# Design review: a minibinder for a Bacteroidota ABM domain-containing protein

Target sequence: MYIVLYNIIIKPNQEDNFIEAWKGLTTLIYKYEGSLGSRLHKKDPLNFFAYAQWPDKNTFDTTGANLPEEANHFRDTMKASCEKFEVLDKFEMIEDLLKQEQSE

Starting binder: MSELERKLRDGASSEFQMLFSNEALKRIRRFFESREYSDSRENVLKIKREAFRLLDELGVSEIEKEQARGFFERALRLLQ

Backbone model:
């Protein structure tokens, strides 16, 4: 499994807009691009980290170019709500000892 | 392919997909695939200038430009 970490700095008073856009875009990526899901983490009022999980590096490297038109709205909201959006690091998961629970 | 080329192409594939539109991302990926690479600061700066001409042509936002600027800054640090 392949892991990607993001750091996101948002603009003041944009948290609700950012979270909505992140959820919408991540859901589309999960549905159409083969993502294994993501977690969003709040460190500080304007400072967030996302953990994303993929089957392999090739799946991650080729994603994002074929999302449905619906993604345009979420990408536009993301661009308007964020001050910085950075890929911090990418690495292979070699051991997984998290409890495996199905959401829903 | 050189270590620098691999890192730039991998980074370009993985750093721009969240904010850039479908078409812009396709153009950016093809742009990086067609570059001639060498492990020199001059080569990276030339590629950066060419990339920003493409970004201007695409009409991308300031946060997209800032993301690209950060990407090239990290690439230049690899050559220190």
């Amino acid at each position: 499994m392949y892991i990607v970490l993001y750091n996101i700095i948002i603009k003041p008073n944009q948290e609700d807009n950012f979270i909505e856009a992140w959820k919408g875009l991540t859901t589309l990526i999960y549905k159409y691009e083969g993502s294994l899901g993501s977690r969003l983490h709040k460190k500080d009022p304007l400072n967030f980290f996302a953990y994303a999980q993929w089957p392999d590096k090739n799946t991650f490297d080729t994603t994002g170019a074929n999302l449905p038109e619906e993604a345009n709205h979420f990408r536009d909201t993301m661009k308007a709500s964020c001050e910085k959006f950075e890929v911090l690091d990418k690495f292979e998961m070699i051991e997984d000892l998290l409890k495996q629970e199905q959401s829903e | 392919m050189s270590e620098l080329e691999r890192k730039l192409r991998d980074g370009a594939s993985s750093e721009f997909q969240m904010l850039f539109s479908n078409e812009a991302l396709k153009r950016i990926r093809r742009f990086f695939e067609s570059r001639e690479y060498s492990d020199s600061r001059e080569n990276v700066l030339k590629i950066k200038r060419e990339a920003f001409r493409l970004l201007d042509e695409l009409g991308v936002s300031e946060i997209e430009k800032e993301q690209a600027r950060g990407f090239f800054e990290r690439a230049l640090r690899l050559l220190q």

All structures are model-generated, and all effects on binding are predicted from them rather than measured.

## Step 1: Ser13, Ser14 and Asn22 to Tyr

With these three tyrosines, the binder ranks far lower than the starting design, which remains the reference. Originally, the first-helix serines touch target Asp61 and Phe60, while Asn22 in the second helix hydrogen-bonds to target Ala65, Leu67 and Arg75. The variant cannot be placed reliably, perhaps because the rings crowd these contacts.

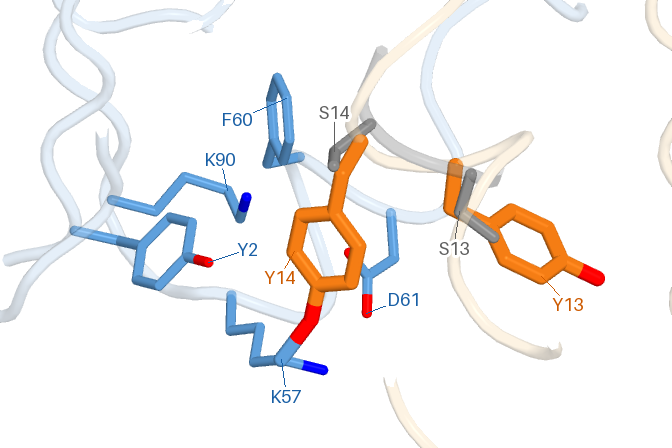
Ser13 and Ser14 to Tyr, with old side chains gray, new ones orange, and target residues including Phe60, Asp61 and Lys90 blue. The close-ups each come from a single predicted structure, whose polar contacts are dashed; a bond that most other predictions lack is treated as absent in the text.

## Step 2: Gln17 to Asp, Leu25 to Val, Ile63 to Ala

Shortening these side chains makes predicted affinity much lower. In the reference, binder Gln17 meets target Phe60, binder Leu25 meets target Gly64, and fourth-helix Ile63 lies against target Lys79 and Cys82 through Lys84. The replacements may fall short, though their placement is uncertain.

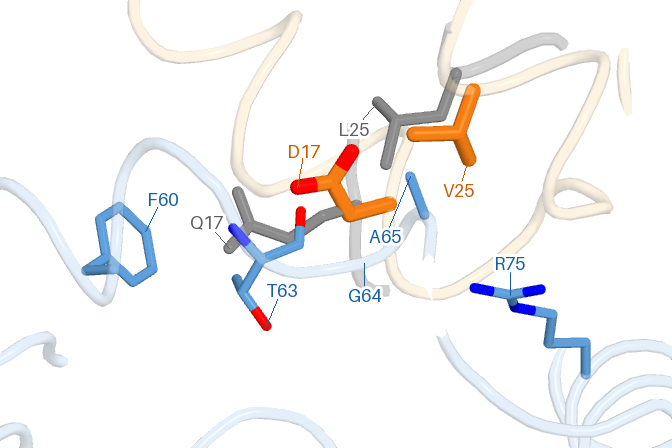
Gln17 to Asp and Leu25 to Val, near target Phe60 and Gly64.

## Step 3: Gln17 to Lys, Met18 to Tyr, Glu64 to Asp

This combination is far inferior by the score. Met18, in the binder's loop, normally rests on target Leu25, Ile29 and Phe85, and Glu64 forms a salt bridge with target Lys79. No dependable complex emerges to show which swap matters.

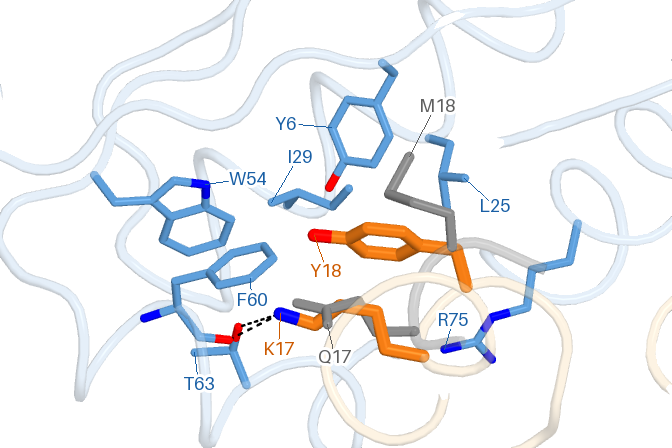
Met18 to Tyr and Gln17 to Lys, near target Leu25, Ile29 and Phe60.

## Step 4: Met18 to Asp, Leu19 to Asn, Phe20 to Gln

With the loop made polar, the modelled interface deteriorates sharply and has no clear arrangement. Met18 and Leu19 had covered a hydrophobic patch including target Leu25, Met78 and Phe85. Burying polar groups there probably costs hydration with little in return.

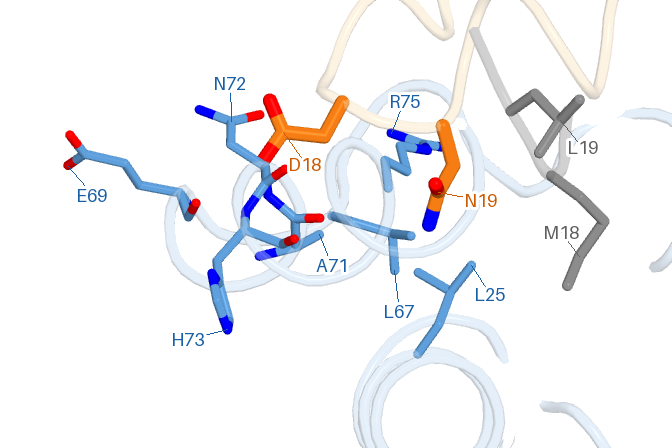
Met18 to Asp and Leu19 to Asn, overlaid on the reference pose near target Leu25, Asn72 and Arg75.

## Step 5: Arg6 to His

Histidine at this first-helix position ranks higher, and the variant becomes the reference. Neither residue contacts the target steadily, so the contacts offer no direct explanation. Elsewhere, binder Asp10 now touches target Asp61, and binder Arg74 trades a salt bridge with target Glu86 for a hydrogen bond to the target's Val87 backbone.

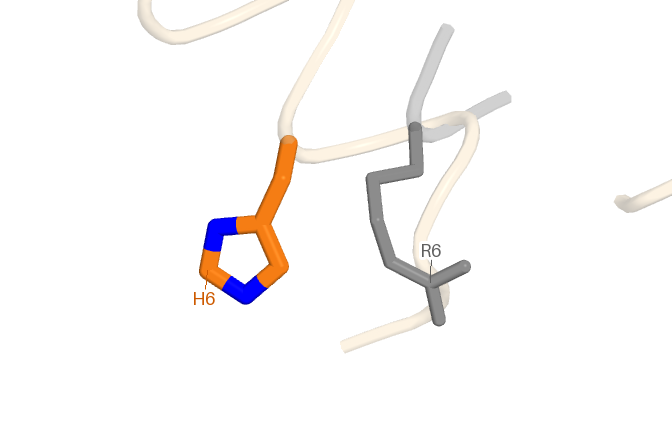
Arg6 to His, with no target residue close enough to draw.

## Step 6: Ser14 to Ala, Met18 to Phe, Leu25 to Arg

Predicted affinity is far lower after these swaps. Ala14 keeps target Phe60 but loses Asp61, and Phe18 exchanges target Tyr6 for Ile29. Arg25 bonds to the target's Thr63 backbone, replacing leucine's packing against Gly64 and Ala65, while binder Leu19 leaves target Lys79. The lost packing may outweigh the new bond.

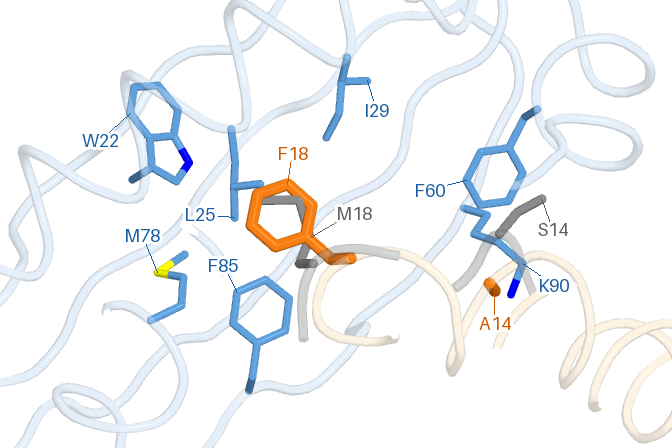
Met18 to Phe and Ser14 to Ala, near target Ile29, Phe60 and Phe85.

## Step 7: Glu15 to Tyr, Ser21 to Leu, Ser61 to Tyr

Together these rank far below the reference. The two loop serines only graze the target, but Glu15 lies against target Phe60 and Val87 and pairs with Lys90. Losing its charge may contribute, although the variant's position is unresolved.

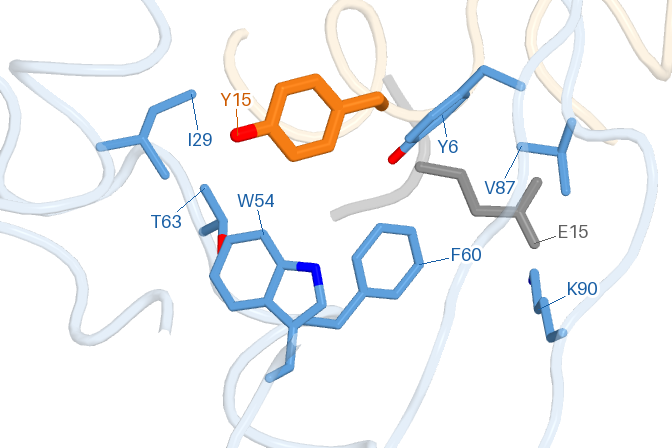
Glu15 to Tyr, near target Phe60, Val87 and Lys90.

## Step 8: Arg29 to Leu

This single second-helix swap is far inferior by the score. Arg29 donates a hydrogen bond to the backbone of target Thr63, which leucine's side chain cannot do. The variant has no reliable placement, suggesting that arginine helps seat the helix against this target loop.

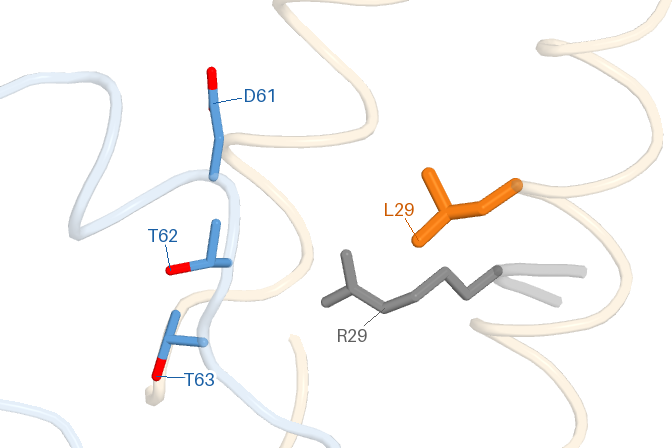
Arg29 to Leu, overlaid on the reference pose near target Asp61, Thr62 and Thr63.

## Step 9: Lys26 to Val, Arg29 to Leu, Gln67 to Leu

The modelled interface deteriorates severely, leaving the binder's position unclear. Lys26 and Gln67 only brush target Ala65 and Phe85 in the reference. Leu29, already costly alone, could account for the result.

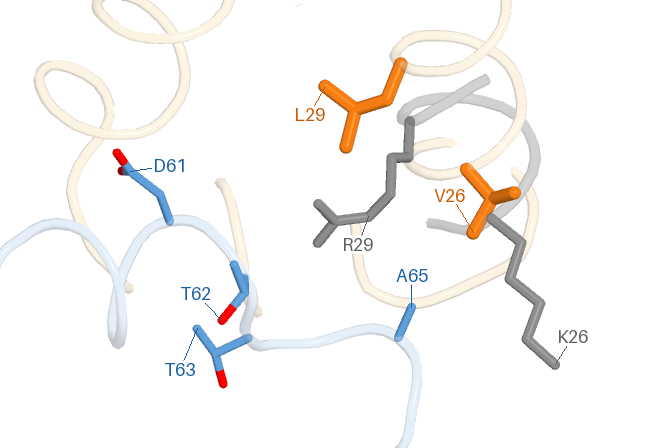
Arg29 to Leu and Lys26 to Val, overlaid on the reference pose near target Thr63 and Ala65.

## Step 10: Ser14 to Ala

Alanine ranks about level with serine, and the reference stays. Both touch target Phe60 and Asp61, so the hydroxyl appears dispensable. The decline in step 6 therefore probably involves the other swaps.

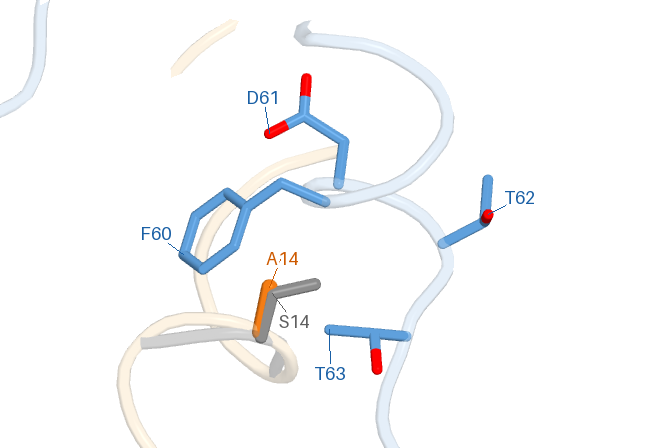
Ser14 to Ala, near target Phe60 and Asp61.

## Step 11: Asp10 to Tyr, Ser14 to Ala, Met18 to Tyr

Predicted affinity is higher, and all three swaps enter the reference. Tyr18 keeps methionine's partners, adds target Ile29 and hydrogen-bonds to target Thr26. Tyr10 removes a negative charge beside target Asp61, which now bonds to binder His6, and Ala14 gains a backbone-to-backbone bond with target Thr63. Better packing and reduced repulsion are both plausible causes. Tyr18 also appears in step 3, so its context seems to matter.

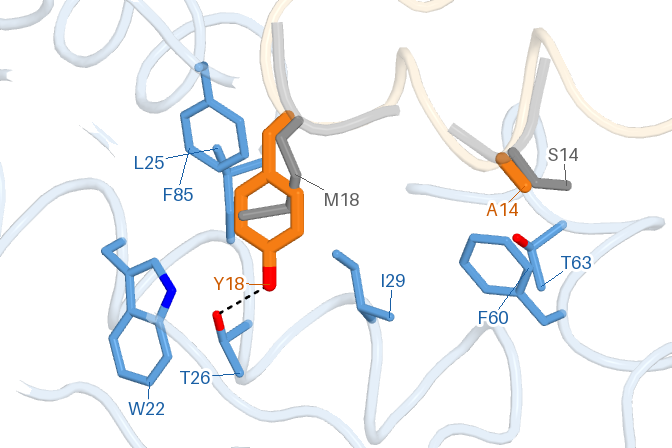
Met18 to Tyr and Ser14 to Ala, near target Thr26, Ile29, Phe60 and Thr63.

## Step 12: Lys7 to Trp, Gly11 to Asn, Asn22 to Met

The resulting design ranks much lower. Trp7 hardly reaches target Lys90, while Asn11 gains bonds to target Asp61 and Lys90. Met22 rests against target Ala65 and Leu67 but forfeits asparagine's hydrogen bonds to Arg75 and the Leu67 backbone, a possible source of the decline. Binder Tyr18 also loses target Tyr6.

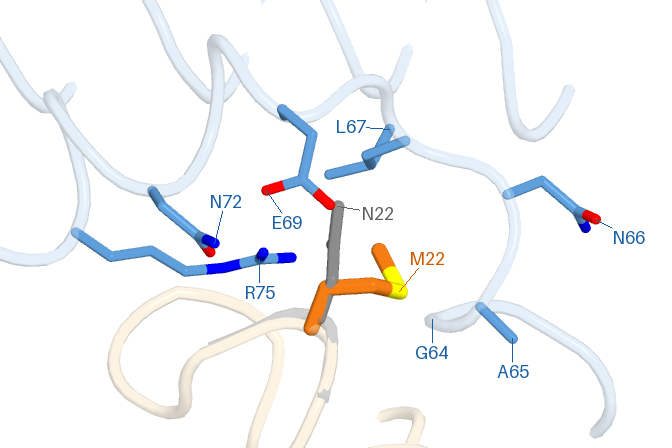
Asn22 to Met, near target Ala65, Leu67 and Arg75.

## Step 13: Lys7 to Phe, Ser13 to Val, Asn22 to Asp

This set is superior by the score and becomes the reference. Asp22 forms a salt bridge with target Arg75 and hydrogen-bonds to the target backbone at Asn66 and Leu67, a setting that appears to suit a carboxylate. Phe7 removes a positive charge near target Lys90, and Val13 trades a bond to target Thr63 for packing against Gly64. Their individual contributions cannot be separated.

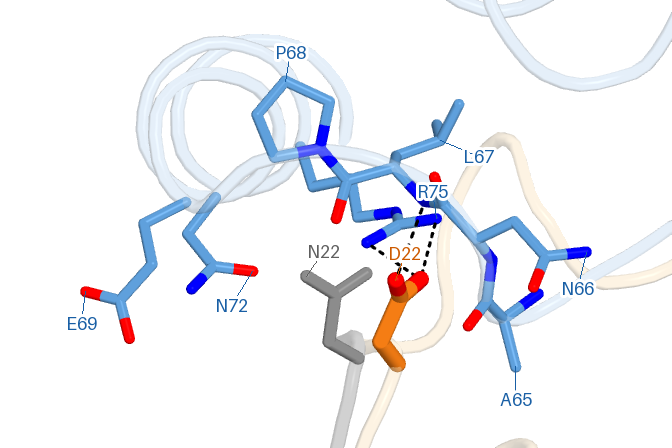
Asn22 to Asp, near target Asn66, Leu67 and Arg75.

## Step 14: Tyr18 to Phe, Ser21 to Phe, Glu64 to Asn

These swaps leave predicted affinity far lower. They remove the hydroxyl that bonds to target Thr26 and the charge that pairs with target Lys79, while enlarging a barely engaged loop residue. Without a trustworthy complex, any of these could be responsible.

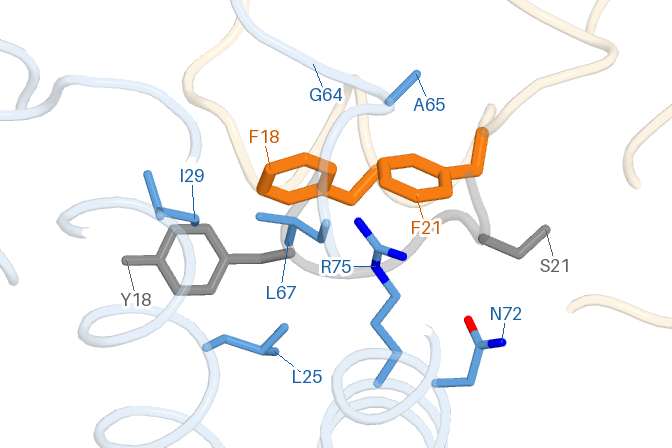
Tyr18 and Ser21 to Phe, overlaid on the reference pose near target Ile29, Asn72 and Arg75.

## Step 15: Ala14 to Tyr, Tyr18 to Met, Gln67 to Leu

By the score, this variant is greatly inferior. Tyr14 reaches new target partners, including Tyr2, Val4 and Trp54, and Leu67 settles on target Phe85. However, Met18 gives up target Thr26 and Ile29, and binder His6 and Gln17 lose their bonds to target Asp61 and Thr63. The added packing apparently cannot compensate.

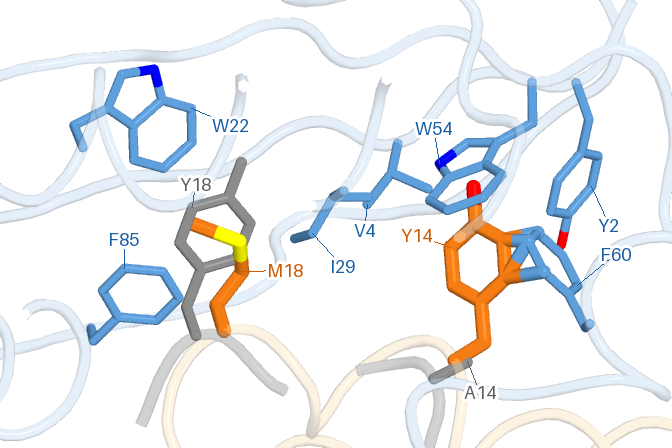
Tyr18 to Met and Ala14 to Tyr, near target Ile29, Trp54 and Phe60.

## Step 16: Glu15 to Asp, Arg29 to Ala, Arg74 to His

The three shorter residues rank lower. Asp15 keeps the salt bridge to target Lys90 but loses Phe60. Ala29 drops the bonds to target Thr63 and Gly64, and His74 leaves target Val87. The binder still docks, so Arg29 seems helpful without being indispensable.

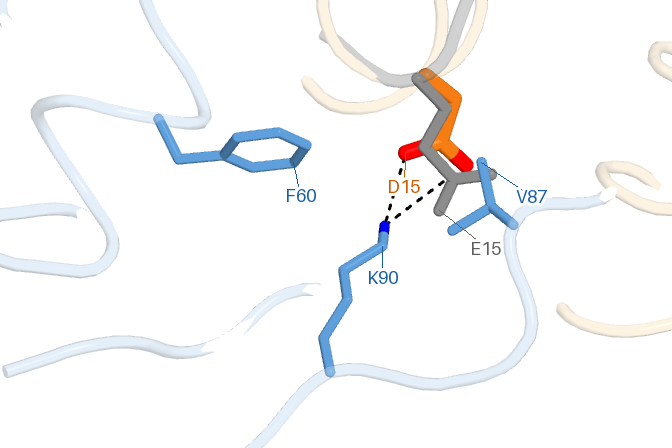
Glu15 to Asp, near target Phe60, Val87 and Lys90.

## Step 17: Val13 to His, Ala14 to Met, Leu19 to Asp

Here the modelled interface deteriorates greatly and its geometry becomes uncertain. Leu19 had covered target Met78, Lys79 and Phe85, a largely nonpolar surface probably unsuited to aspartate. The larger helix residues may also crowd target Gly64 and Phe60.

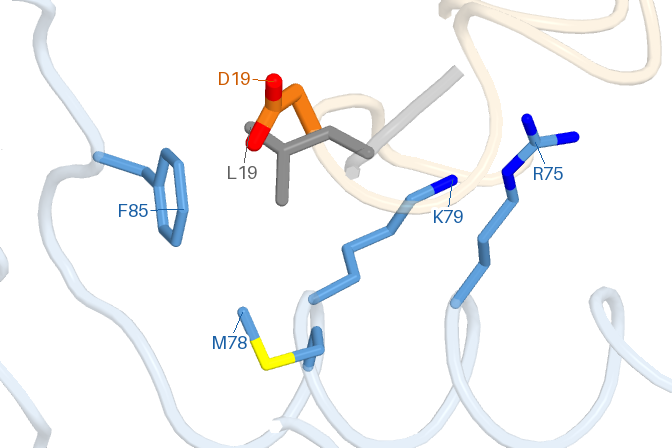
Leu19 to Asp, near target Met78, Lys79 and Phe85.

## Step 18: Tyr18 to Trp, Ser21 to Trp, Arg29 to Tyr

Predicted affinity is much lower with these aromatics. They replace side chains bonded to target Thr26, Thr63 and Gly64 and may overfill the space around the binder's loop, though no reliable structure confirms this.

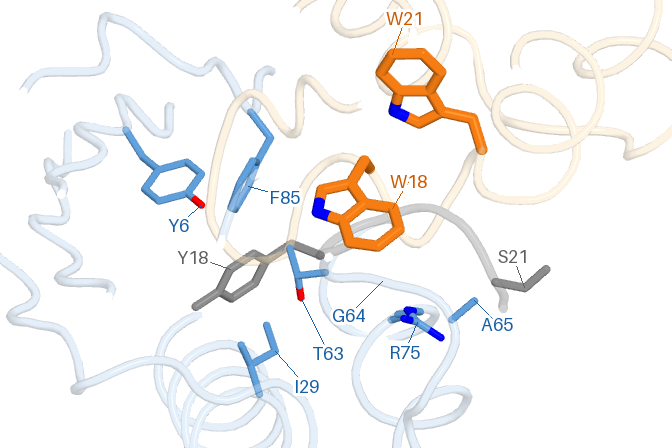
Tyr18 and Ser21 to Trp, overlaid on the reference pose near target Ile29, Arg75 and Phe85.

## Step 19: Ala14 to Val, Glu15 to Leu, Leu19 to Gly

This variant ranks far lower and lacks a convincing placement. Leu15 cannot form the salt bridge to target Lys90, Gly19 has no side chain to cover target Met78 and Phe85, and Val14 adds branching beside target Phe60. Each could contribute.

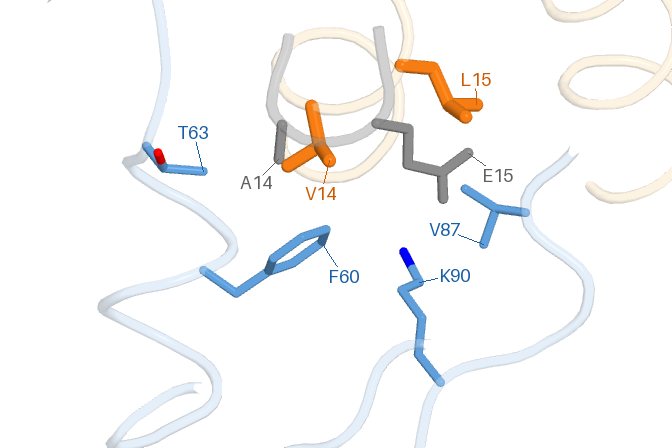
Ala14 to Val and Glu15 to Leu, near target Phe60, Val87 and Lys90.

## The resulting design and what the target wants

The best design, from step 13: MSELEHFLRYGAVAEFQYLFSDEALKRIRRFFESREYSDSRENVLKIKREAFRLLDELGVSEIEKEQARGFFERALRLLQ

It carries His6, Phe7, Tyr10, Val13, Ala14, Tyr18 and Asp22, ranks far higher than the start, and has a confidently predicted interface.

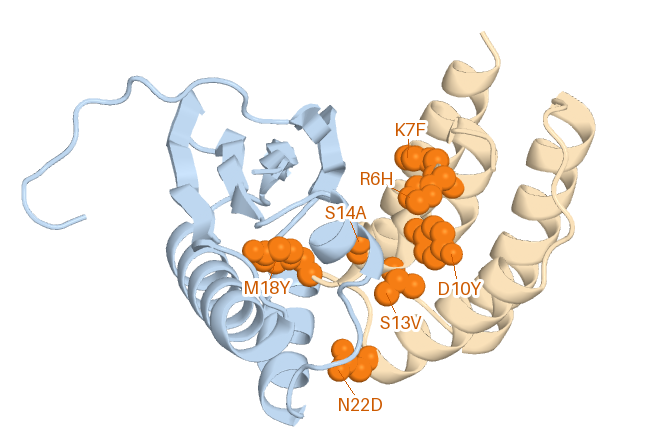
The final complex, with the target pale blue, the binder pale orange, and side chains that differ from the start as orange spheres.

The predictions favor a binder loop that covers the hydrophobic patch around target Phe85, with Leu19 on target Met78 and Tyr18 on target Leu25 and Ile29, its hydroxyl reaching Thr26. Around this core, they favor binder acids facing target bases: Glu15 with Lys90, Asp22 with Arg75, and Glu64 with Lys79. Binder Gln17 and Arg29 supply hydrogen bonds around target Thr63, while binder Leu25 and Ile63 add nonpolar packing.

They also favor a small residue at binder position 14, and neutral residues at 7 and 10, where like charges had faced each other. Changes to avoid include making the loop's core polar, adding bulk at 14 or 21, and giving up the hydrogen bonds at 22 or 29. Most of these preferences are inferred from combined swaps; only the benefit of His6, the tolerance of Ala14 and the cost of Leu29 are isolated.